# Interface substitutions in a minibinder against a copper amine oxidase-like N-terminal domain-containing protein

Target sequence: MKRVLPFVLCLILLCGCADDGKSQFLEFVNVVSSAENISFSAEVSAQYSDKTAQFTLGYEQTADGASISVIEPEMLRGIKANVMGKNLSLEYDGAMLDIGTLDDAELSPMSSLPLIVQAMRNGHLEISWVEDDMLAARIIPADDYVVTLWIDSSLTPRSAEISYKENTVVLVEISDWSVSM

Starting binder sequence: NNKEKGPVTKEDVELFLEMFKENKRLLKRLFKKGIFPNFAEHIEKGINRAEELFEYWLESGEIEARDELKGRLEVIHAVLKLYLEEVEDPGEE

Folding the sequences together gives this model.
Amino acid sequence: MKRVLPFVLCLILLCGCADDGKSQFLEFVNVVSSAENISFSAEVSAQYSDKTAQFTLGYEQTADGASISVIEPEMLRGIKANVMGKNLSLEYDGAMLDIGTLDDAELSPMSSLPLIVQAMRNGHLEISWVEDDMLAARIIPADDYVVTLWIDSSLTPRSAEISYKENTVVLVEISDWSVSM
Amino acid sequence: NNKEKGPVTKEDVELFLEMFKENKRLLKRLFKKGIFPNFAEHIEKGINRAEELFEYWLESGEIEARDELKGRLEVIHAVLKLYLEEVEDPGEE
């Protein structure tokens, strides 16, 4: 009994080291990086203090840039962030407000989605692993940021977690993911 | 250049002054939280530019300036509410 138990444990550890999903992650990065169009819906939870703020956002990217739309809560619906190059602006009811660049933007629900897409495209992988048939990848898209991404077996991203300066501050659940060439 | 003009009414002036007051109040609350200092600085610059446009409209009466001023104050208000929703407890004002 004791001889068999240690031997089985060694076999489990050997199997666990066989595939960390790195090649699958590189395939995912290639799909996203070659896509002209990206769209998805996101349930975003952000916590900066004792409060957890929750938003439903829409993301849409074309060759010209990206937009992030507030879908919920209803009282904020119609606010849109626009990203063109590095420039960030906010739009509401046809009026535009320049708010600088993504490089200078503090992490918010609205800025979290472009950051996640940047992480997917740039692909600076720190570590990857397999977790319940999901590929998990810990990615560094920019200084002080860490994005952890969960991707299903169909190369569809399902959730992300963003940390700034080692604090987890934004959780994202992704739905209606679509990429096209 | 055919810039359309209309009266600078007391009602419009009072509306814009109240919108400035509310936006400055919300901006002060956002600065106090300290989480979005770069965003708050951009909003402050946006308010300052809106103040310049308000003074221009007061002197010119240009309808396009009035409409643009209203739009700027409305987008500033909406985005201040968005960012304050992220960081304030429901009981805070």
């Amino acid at each position: 009994m004791k001889r068999v138990l240690p031997f089985v444990l060694c076999l489990i550890l050997l199997c666990g080291c066989a595939d960390d999903g790195k090649s699958q992650f590189l395939e995912f990065v290639n799909v996203v990086s070659s896509a002209e169009n990206i769209s998805f819906s996101a349930e975003v939870s952000a916590q900066y203090s004792d409060k957890t703020a929750q938003f439903t956002l829409g993301y849409e990217q074309t060759a010209d840039g990206a937009s992030i739309s507030v879908i919920e809560p209803e009282m904020l619906r119609g606010i849109k962030a626009n990203v063109m190059g590095k420039n960030l602006s906010l739009e509401y009811d046809g009026a535009m407000l320049d708010i600088g660049t993504l490089d200078d933007a503090e992490l918010s629900p609205m800025s979290s989605l472009p950051l996640i897409v940047q992480a997917m495209r740039n692909g600076h992988l720190e570590i990857s692993w397999v977790e319940d048939d999901m590929l998990a990848a810990r990615i560094i898209p920019a200084d002080d940021y860490v994005v952890t991404l969960w991707i299903d077996s169909s190369l569809t991203p399902r959730s992300a977690e963003i940390s700034y300066k080692e604090n987890t501050v934004v959780l994202v659940e992704i739905s209606d993911w679509s990429v096209s060439m | 250049n055919n810039k359309e003009k209309g009266p600078v009414t007391k009602e419009d002036v009072e509306l814009f002054l109240e919108m400035f007051k509310e936006n400055k109040r919300l901006l002060k609350r956002l600065f106090k939280k300290g989480i979005f200092p770069n965003f708050a600085e951009h909003i402050e610059k946006g308010i300052n530019r809106a103040e310049e446009l308000f003074e221009y409209w007061l002197e010119s009466g240009e309808i396009e300036a009035r409409d643009e001023l209203k739009g700027r104050l409305e987008v500033i208000h909406a985005v201040l509410k968005l960012y304050l929703e992220e960081v304030e407890d429901p009981g805070e004002e």

The target is a copper amine oxidase-like N-terminal domain-containing protein from Bacillota, and the sequence shown may be one domain of it. The site spans strands carrying Tyr48, Phe55, Ile79, Leu90, Tyr92, Leu97 and Ile99, a helical segment at Met75 and Leu76, and a loop from Asp104 to Met110. The 93-residue binder meets it mainly through helix 3, helix 2 and the loop leading into helix 2.

All structures here are modeled, so every binding effect is a prediction rather than a measurement. Each mutant is built from and compared with the parent, meaning the best design so far.

## 1. E85Y

The E85Y mutant is predicted to bind more tightly than the starting design. In binder helix 3, Glu85 forms a salt bridge and a backbone hydrogen bond with target Lys51 and rests against Leu76. Tyr85 gives up the Lys51 contacts, but hydrogen-bonds to the backbone of target Gln54 and lies against Phe55, Pro73, Met75 and Leu76. Covering this nonpolar patch is probably worth more than the charge pair. E85Y is carried forward.

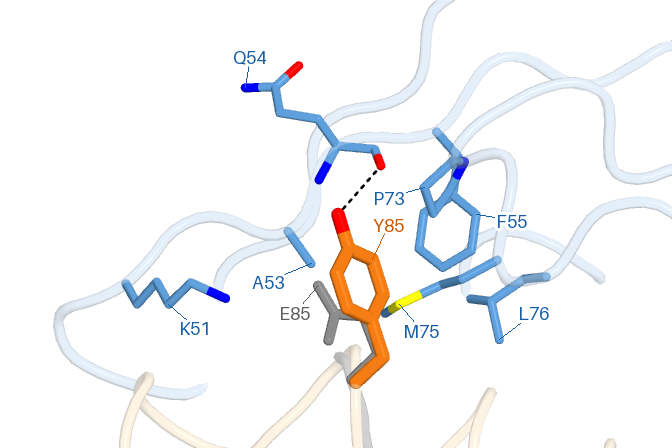
E85Y, with the old side chain in gray, the new one in orange, and target residues including Lys51, Gln54, Phe55 and Leu76 in blue. Each close-up shows one of several predicted models, with close polar atoms joined by dashes; the description keeps to bonds found in a majority of the models.

## 2. V75F

Following V75F, predicted binding is sharply reduced. Binder Val75, in helix 3, sits against target Glu91, Tyr92, Ala95 and Leu97. Phenylalanine also reaches Leu90 and Met96, but neighboring binder Ile76 loses target Leu97. The ring may be too bulky to let the helix lie flat, despite touching more residues.

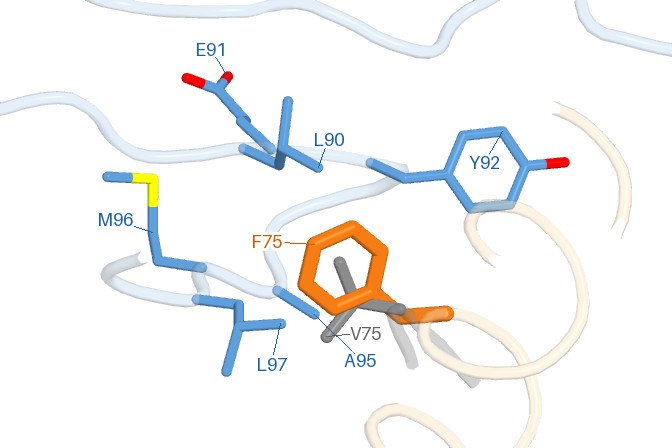
V75F beside target Leu90, Tyr92, Met96 and Leu97.

## 3. F36K and H42L

The F36K/H42L mutant is expected to bind less strongly than the parent. Phe36, in the binder loop, contacts target Tyr48, Glu106 and Ser108; lysine trades these for a hydrogen bond to the Leu107 backbone. In helix 2, Leu42 still touches target Ile99 but lacks histidine's hydrogen bond to its backbone. Binder Asn38 also loses target Asp104, and binder Glu86 and Val87 lose Tyr48. Either substitution could be responsible.

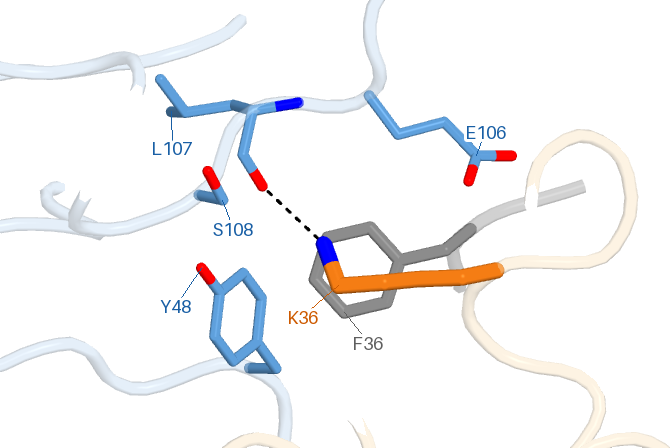
F36K with target Tyr48, Glu106, Leu107 and Ser108.

## 4. L82E

L82E is a large regression from the parent in predicted binding. Binder Leu82 points from helix 3 into a hydrophobic cluster of target Phe55, Leu76, Ile79 and Met110. Glutamate keeps all but Met110, so the likely cost is chemical: a carboxylate must shed water to sit among side chains that cannot compensate its charge.

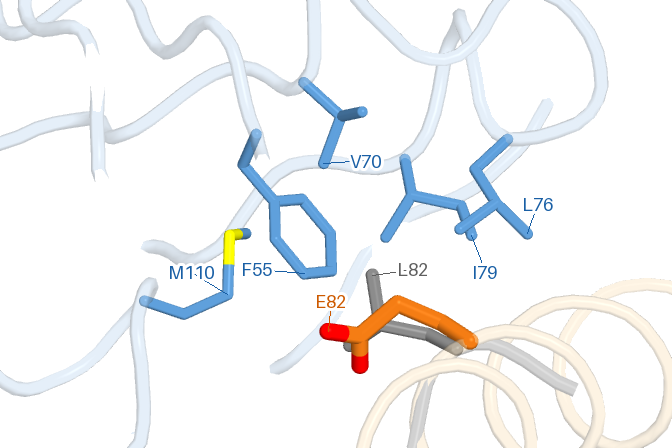
L82E among target Phe55, Leu76, Ile79 and Met110.

## 5. D12E

Relative to the parent, D12E gives an equivalent binder in the model. Position 12 lies in binder helix 1, where neither aspartate nor glutamate makes a lasting contact with the target. The parent keeps Asp12.

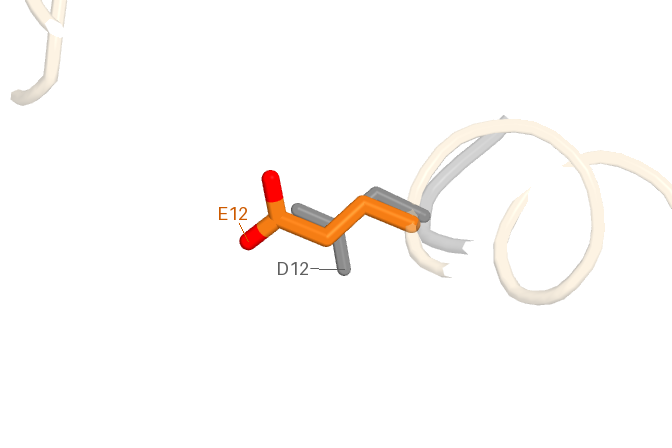
D12E, with no target residue near enough to draw.

## 6. Y85K

The Y85K mutant is predicted to bind far less tightly than the parent. Lysine still touches target Phe55 and Leu76, but loses Pro73, Met75 and the hydrogen bond to the Gln54 backbone. Both glutamate and lysine fall short of tyrosine here, suggesting that the patch prefers a broad ring to a flexible chain of either charge.

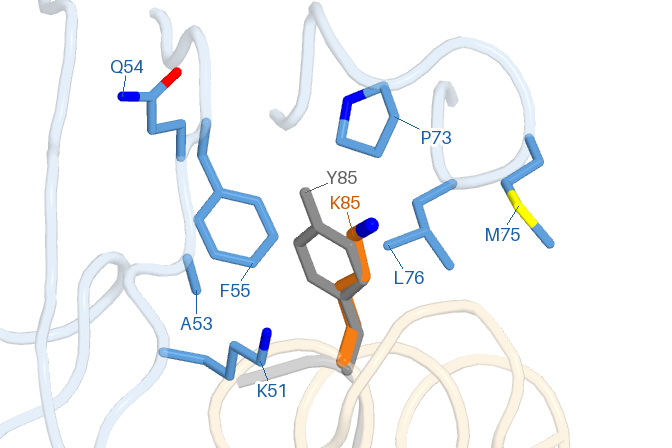
Y85K near target Gln54, Phe55, Pro73, Met75 and Leu76.

## 7. N38H and E86F

Following N38H and E86F, modeled binding is greatly reduced. In the parent, Asn38 of helix 2 hydrogen-bonds with target Asp104 and Glu106, while Glu86 of helix 3 lies against target Tyr48, Phe55 and Pro109. The mutant cannot be placed reliably on the target, so its contacts offer no explanation, and neither substitution can be singled out.

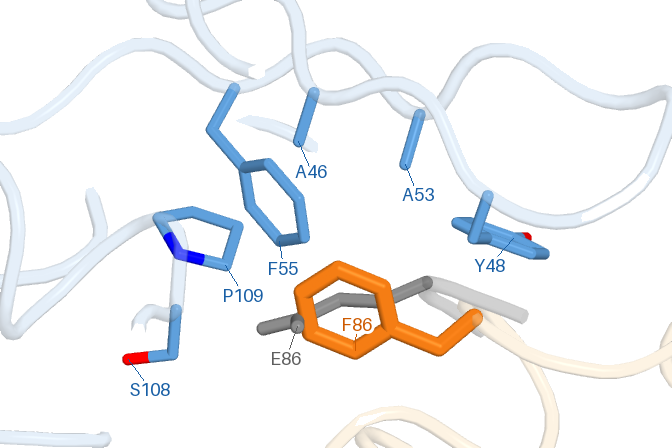
E86F with target Tyr48, Ala53, Phe55 and Pro109.

## 8. K81M

The K81M mutant is expected to bind much less strongly. Binder Lys81, in helix 3, only grazes target Leu76, and the mutant's position on the target is uncertain. So slight a contact does not explain so large a loss.

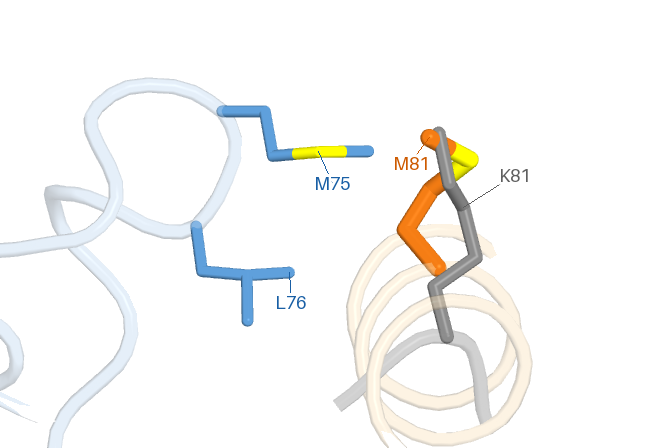
K81M beside target Met75 and Leu76.

## 9. F36W

F36W is a large step down from the parent in computed binding. Tryptophan keeps target Tyr48 and Glu106 and hydrogen-bonds to the Leu107 backbone, but loses Ser108. Binder Asn38 swaps its hydrogen bond to target Asp104 for one to Glu106, and binder Val87 leaves target Tyr48. The larger ring may disturb the fit against the target loop.

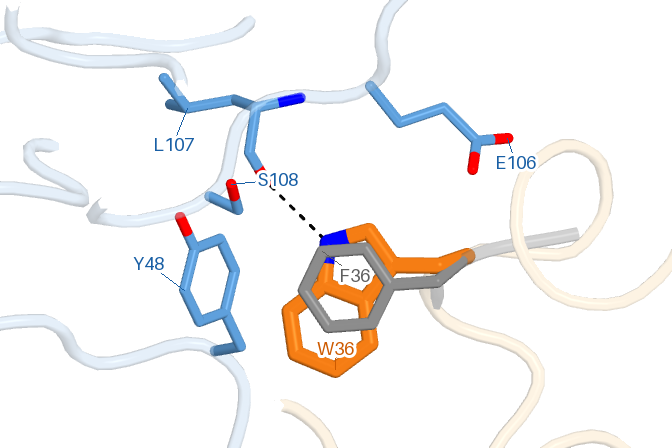
F36W with target Tyr48, Glu106, Leu107 and Ser108.

## 10. L82Q and E86Q

Relative to the parent, L82Q with E86Q gives a poorer predicted binder. Binder Gln82 loses target Met110, while Gln86 keeps glutamate's contacts and adds target Ala53. A polar group in the hydrophobic cluster is a plausible cause, as with L82E, although this mutant does not separate the substitutions.

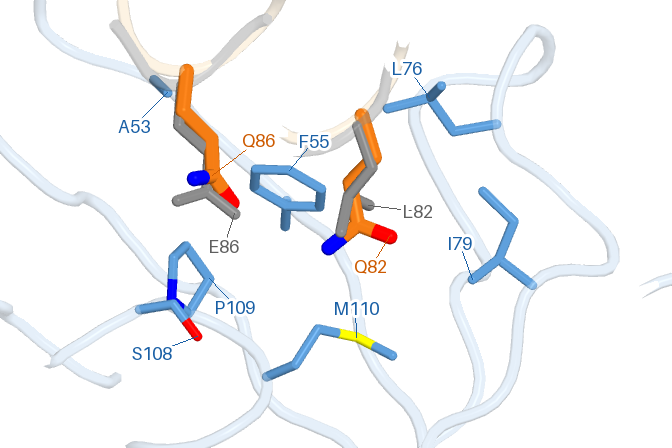
L82Q and E86Q near target Ala53, Phe55, Ile79, Pro109 and Met110.

## 11. F36I and N38K

The F36I/N38K mutant is predicted to bind less tightly than the parent. Binder Ile36 retains target Glu106 but loses Tyr48 and Ser108. Lys38 replaces asparagine's hydrogen bonds with a salt bridge to target Asp104. Nearby, binder Ile35 loses target Tyr48, and binder Phe39 loses Ile99 and its backbone hydrogen bond to Glu106. This stretch appears to loosen more than new contacts can offset.

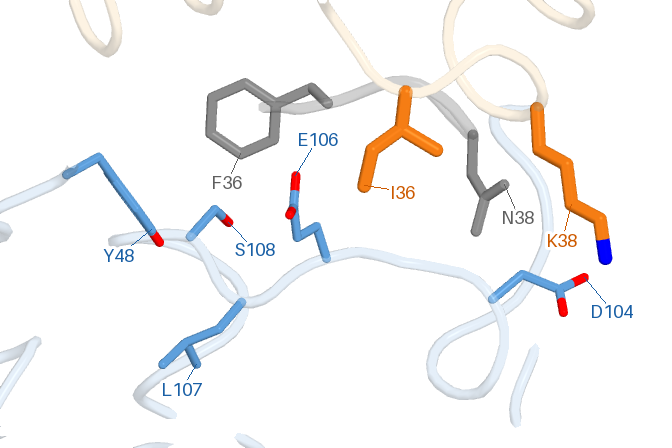
F36I and N38K beside target Tyr48, Asp104, Glu106 and Ser108.

## 12. Y83F and E86I

Following Y83F and E86I, predicted binding is enhanced. In binder helix 3, Tyr83 only brushes target Leu90, Ile99 and Ser108, whereas Phe83 settles against Leu90. Binder Ile86 keeps target Tyr48, Phe55 and Pro109 and adds Ala53, although binder Val87 loses Tyr48. Each substitution removes a polar group from a largely nonpolar surface, so either or both may help. Both are carried forward.

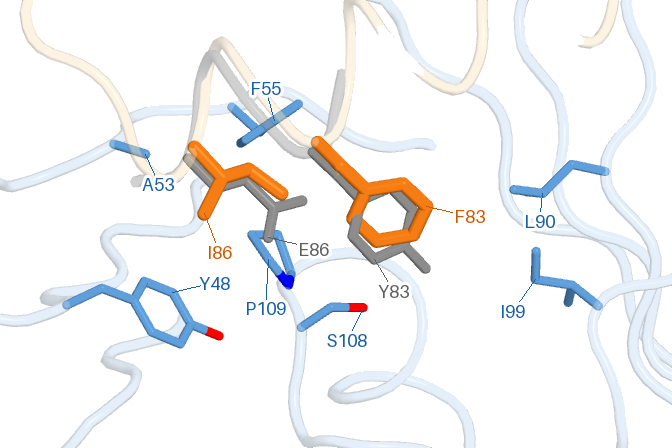
Y83F and E86I with target Tyr48, Ala53, Phe55, Leu90 and Pro109.

## 13. R49L and A78K

The R49L/A78K mutant is expected to bind about as strongly as the parent. In binder helix 2, Leu49 loses arginine's marginal contact with target Asp98. In helix 3, Lys78 keeps alanine's contacts with target Ile79 and Tyr92 and hydrogen-bonds to the Met75 backbone. With no net gain, neither is kept.

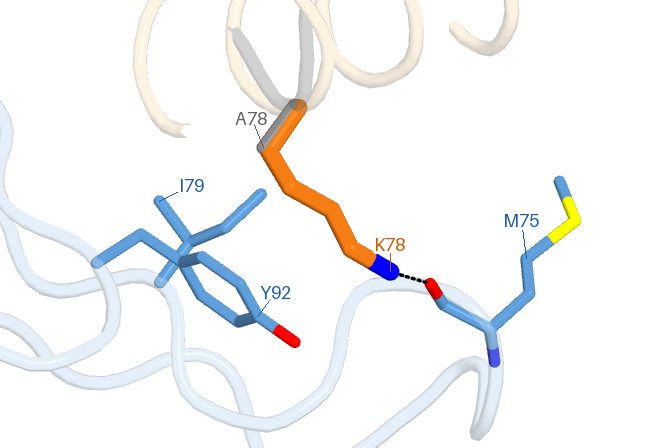
A78K near target Met75, Ile79 and Tyr92.

## 14. F39I and V79A

F39I with V79A improves on the parent in predicted binding. In binder helix 2, Ile39 keeps target Ala105 and the backbone hydrogen bond to Glu106, but gives up phenylalanine's packing against Leu88, Ile99 and Glu106. In helix 3, Ala79 only skims target Leu90 and Leu97, where valine rests against them.

Elsewhere, binder His42, Val75 and Leu82 gain target Asp98, Met96 and Leu90, respectively, while Leu82 loses target Leu76. Smaller side chains may let the helices seat better, but the local contacts alone do not explain the gain. Both substitutions are carried forward.

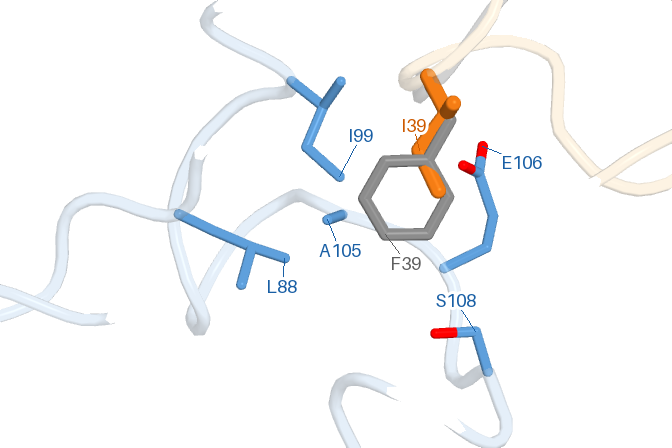
F39I among target Leu88, Ile99, Ala105 and Glu106.

## 15. R72L and E74F

Relative to the parent, R72L with E74F gives an equivalent predicted binder. In binder helix 3, Arg72 lightly touches target Ala95, and leucine adds equally faint contacts with Met96 and Leu97. E74F removes a negative charge near target Asp93, but the ring only grazes Tyr92. These positions seem peripheral, and the parent stands.

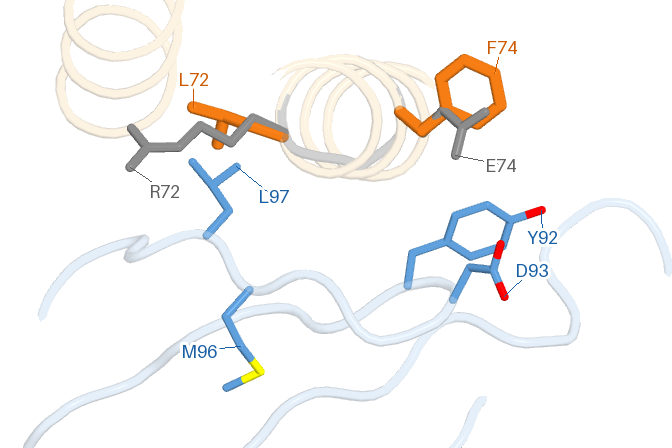
R72L and E74F near target Tyr92, Asp93, Met96 and Leu97.

## 16. F36Y and Y85F

The F36Y/Y85F mutant is predicted to bind about as tightly as the parent. Binder Tyr36 keeps phenylalanine's contacts and adds hydrogen bonds to target Tyr48 and the Leu107 backbone. Binder Phe85 retains target Phe55, Pro73 and Leu76, loses Gln54 and Met75, and makes a backbone hydrogen bond to Lys51. The rings may matter more than the hydroxyls, or opposing effects may cancel. Neither substitution is kept.

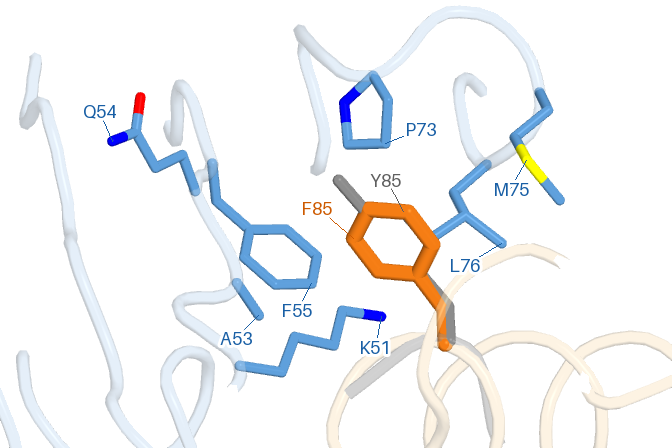
Y85F with target Lys51, Gln54, Phe55, Pro73 and Leu76.

## 17. F20L and E74L

Following F20L and E74L, modeled binding is essentially unaltered. Position 20, in binder helix 1, has no persistent target contact with either side chain. Binder Leu74 just reaches target Tyr92, and removing the charge near Asp93 again brings no evident benefit. The parent is unchanged.

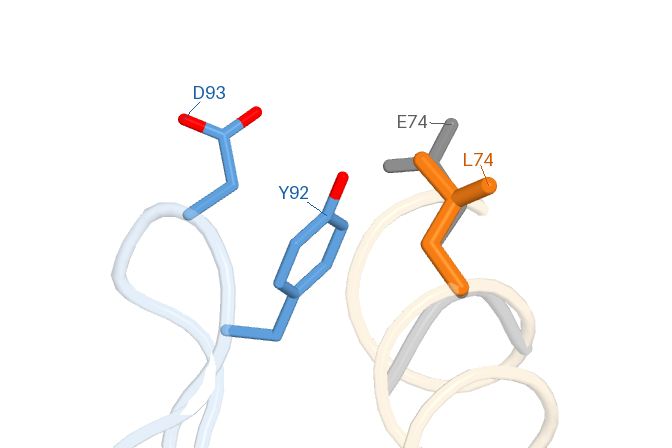
E74L beside target Tyr92 and Asp93.

## 18. N38K and E41K

The N38K/E41K mutant is expected to bind about as strongly as the parent. Binder Lys38 preserves the hydrogen bonds to target Asp104 and Glu106 and adds a salt bridge to Asp104, while binder Glu88 loses its backbone hydrogen bond to target Lys51. Position 41, in helix 2, makes no stable contact before or after. This tolerance hints that F36I drives the loss in mutant 11, though the parents differ. Neither substitution is kept.

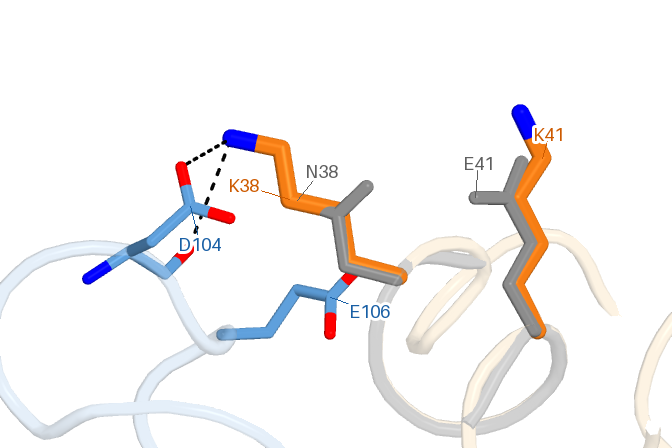
N38K and E41K with target Asp104 and Glu106.

## Final design

The best design is mutant 14, which carries F39I, V79A, Y83F, E85Y and E86I. It is predicted to bind far better than the start, and its interface is modeled with confidence.

Final binder sequence: NNKEKGPVTKEDVELFLEMFKENKRLLKRLFKKGIFPNIAEHIEKGINRAEELFEYWLESGEIEARDELKGRLEVIHAALKLFLYIVEDPGEE

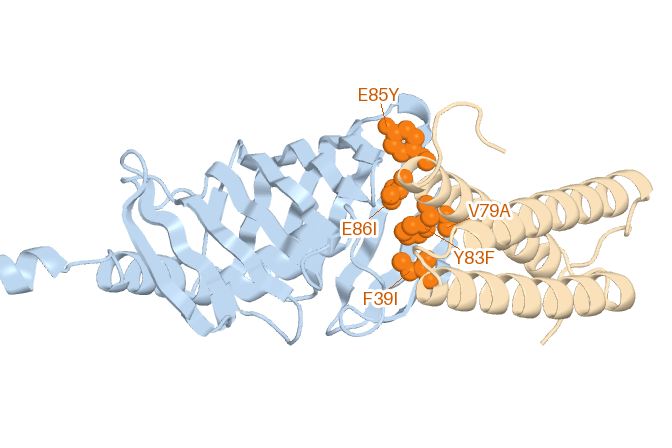
The final complex, with the target in pale blue, the binder in pale orange, and side chains that differ from the start as orange spheres.

## What the target wants from a binder

The predictions favor a nonpolar, closely fitted face on binder helix 3. Leu82 sits against target Phe55, Ile79 and Leu90, and an aromatic ring at binder position 85 covers target Phe55, Pro73 and Leu76. Binder Phe83 and Ile86, favored as a pair, extend this face. Compact side chains suit the remaining packing positions: valine at 75, and Ile39 together with Ala79.

Against the target loop, the models favor phenylalanine at binder position 36, with tyrosine apparently tolerated. Position 38 accepts asparagine or lysine when the hydrogen bonds to target Asp104 and Glu106 are preserved.

The predictions argue against charged or polar residues at binder position 82, charge at 85, phenylalanine at 75, tryptophan at 36 and, for unclear reasons, methionine at 81. Lysine or isoleucine at 36, His38 and Phe86 are also suspect, though each appears only in a double mutant. The substitutions tried at peripheral positions 12, 20, 41, 49, 72 and 74 bring no predicted gain.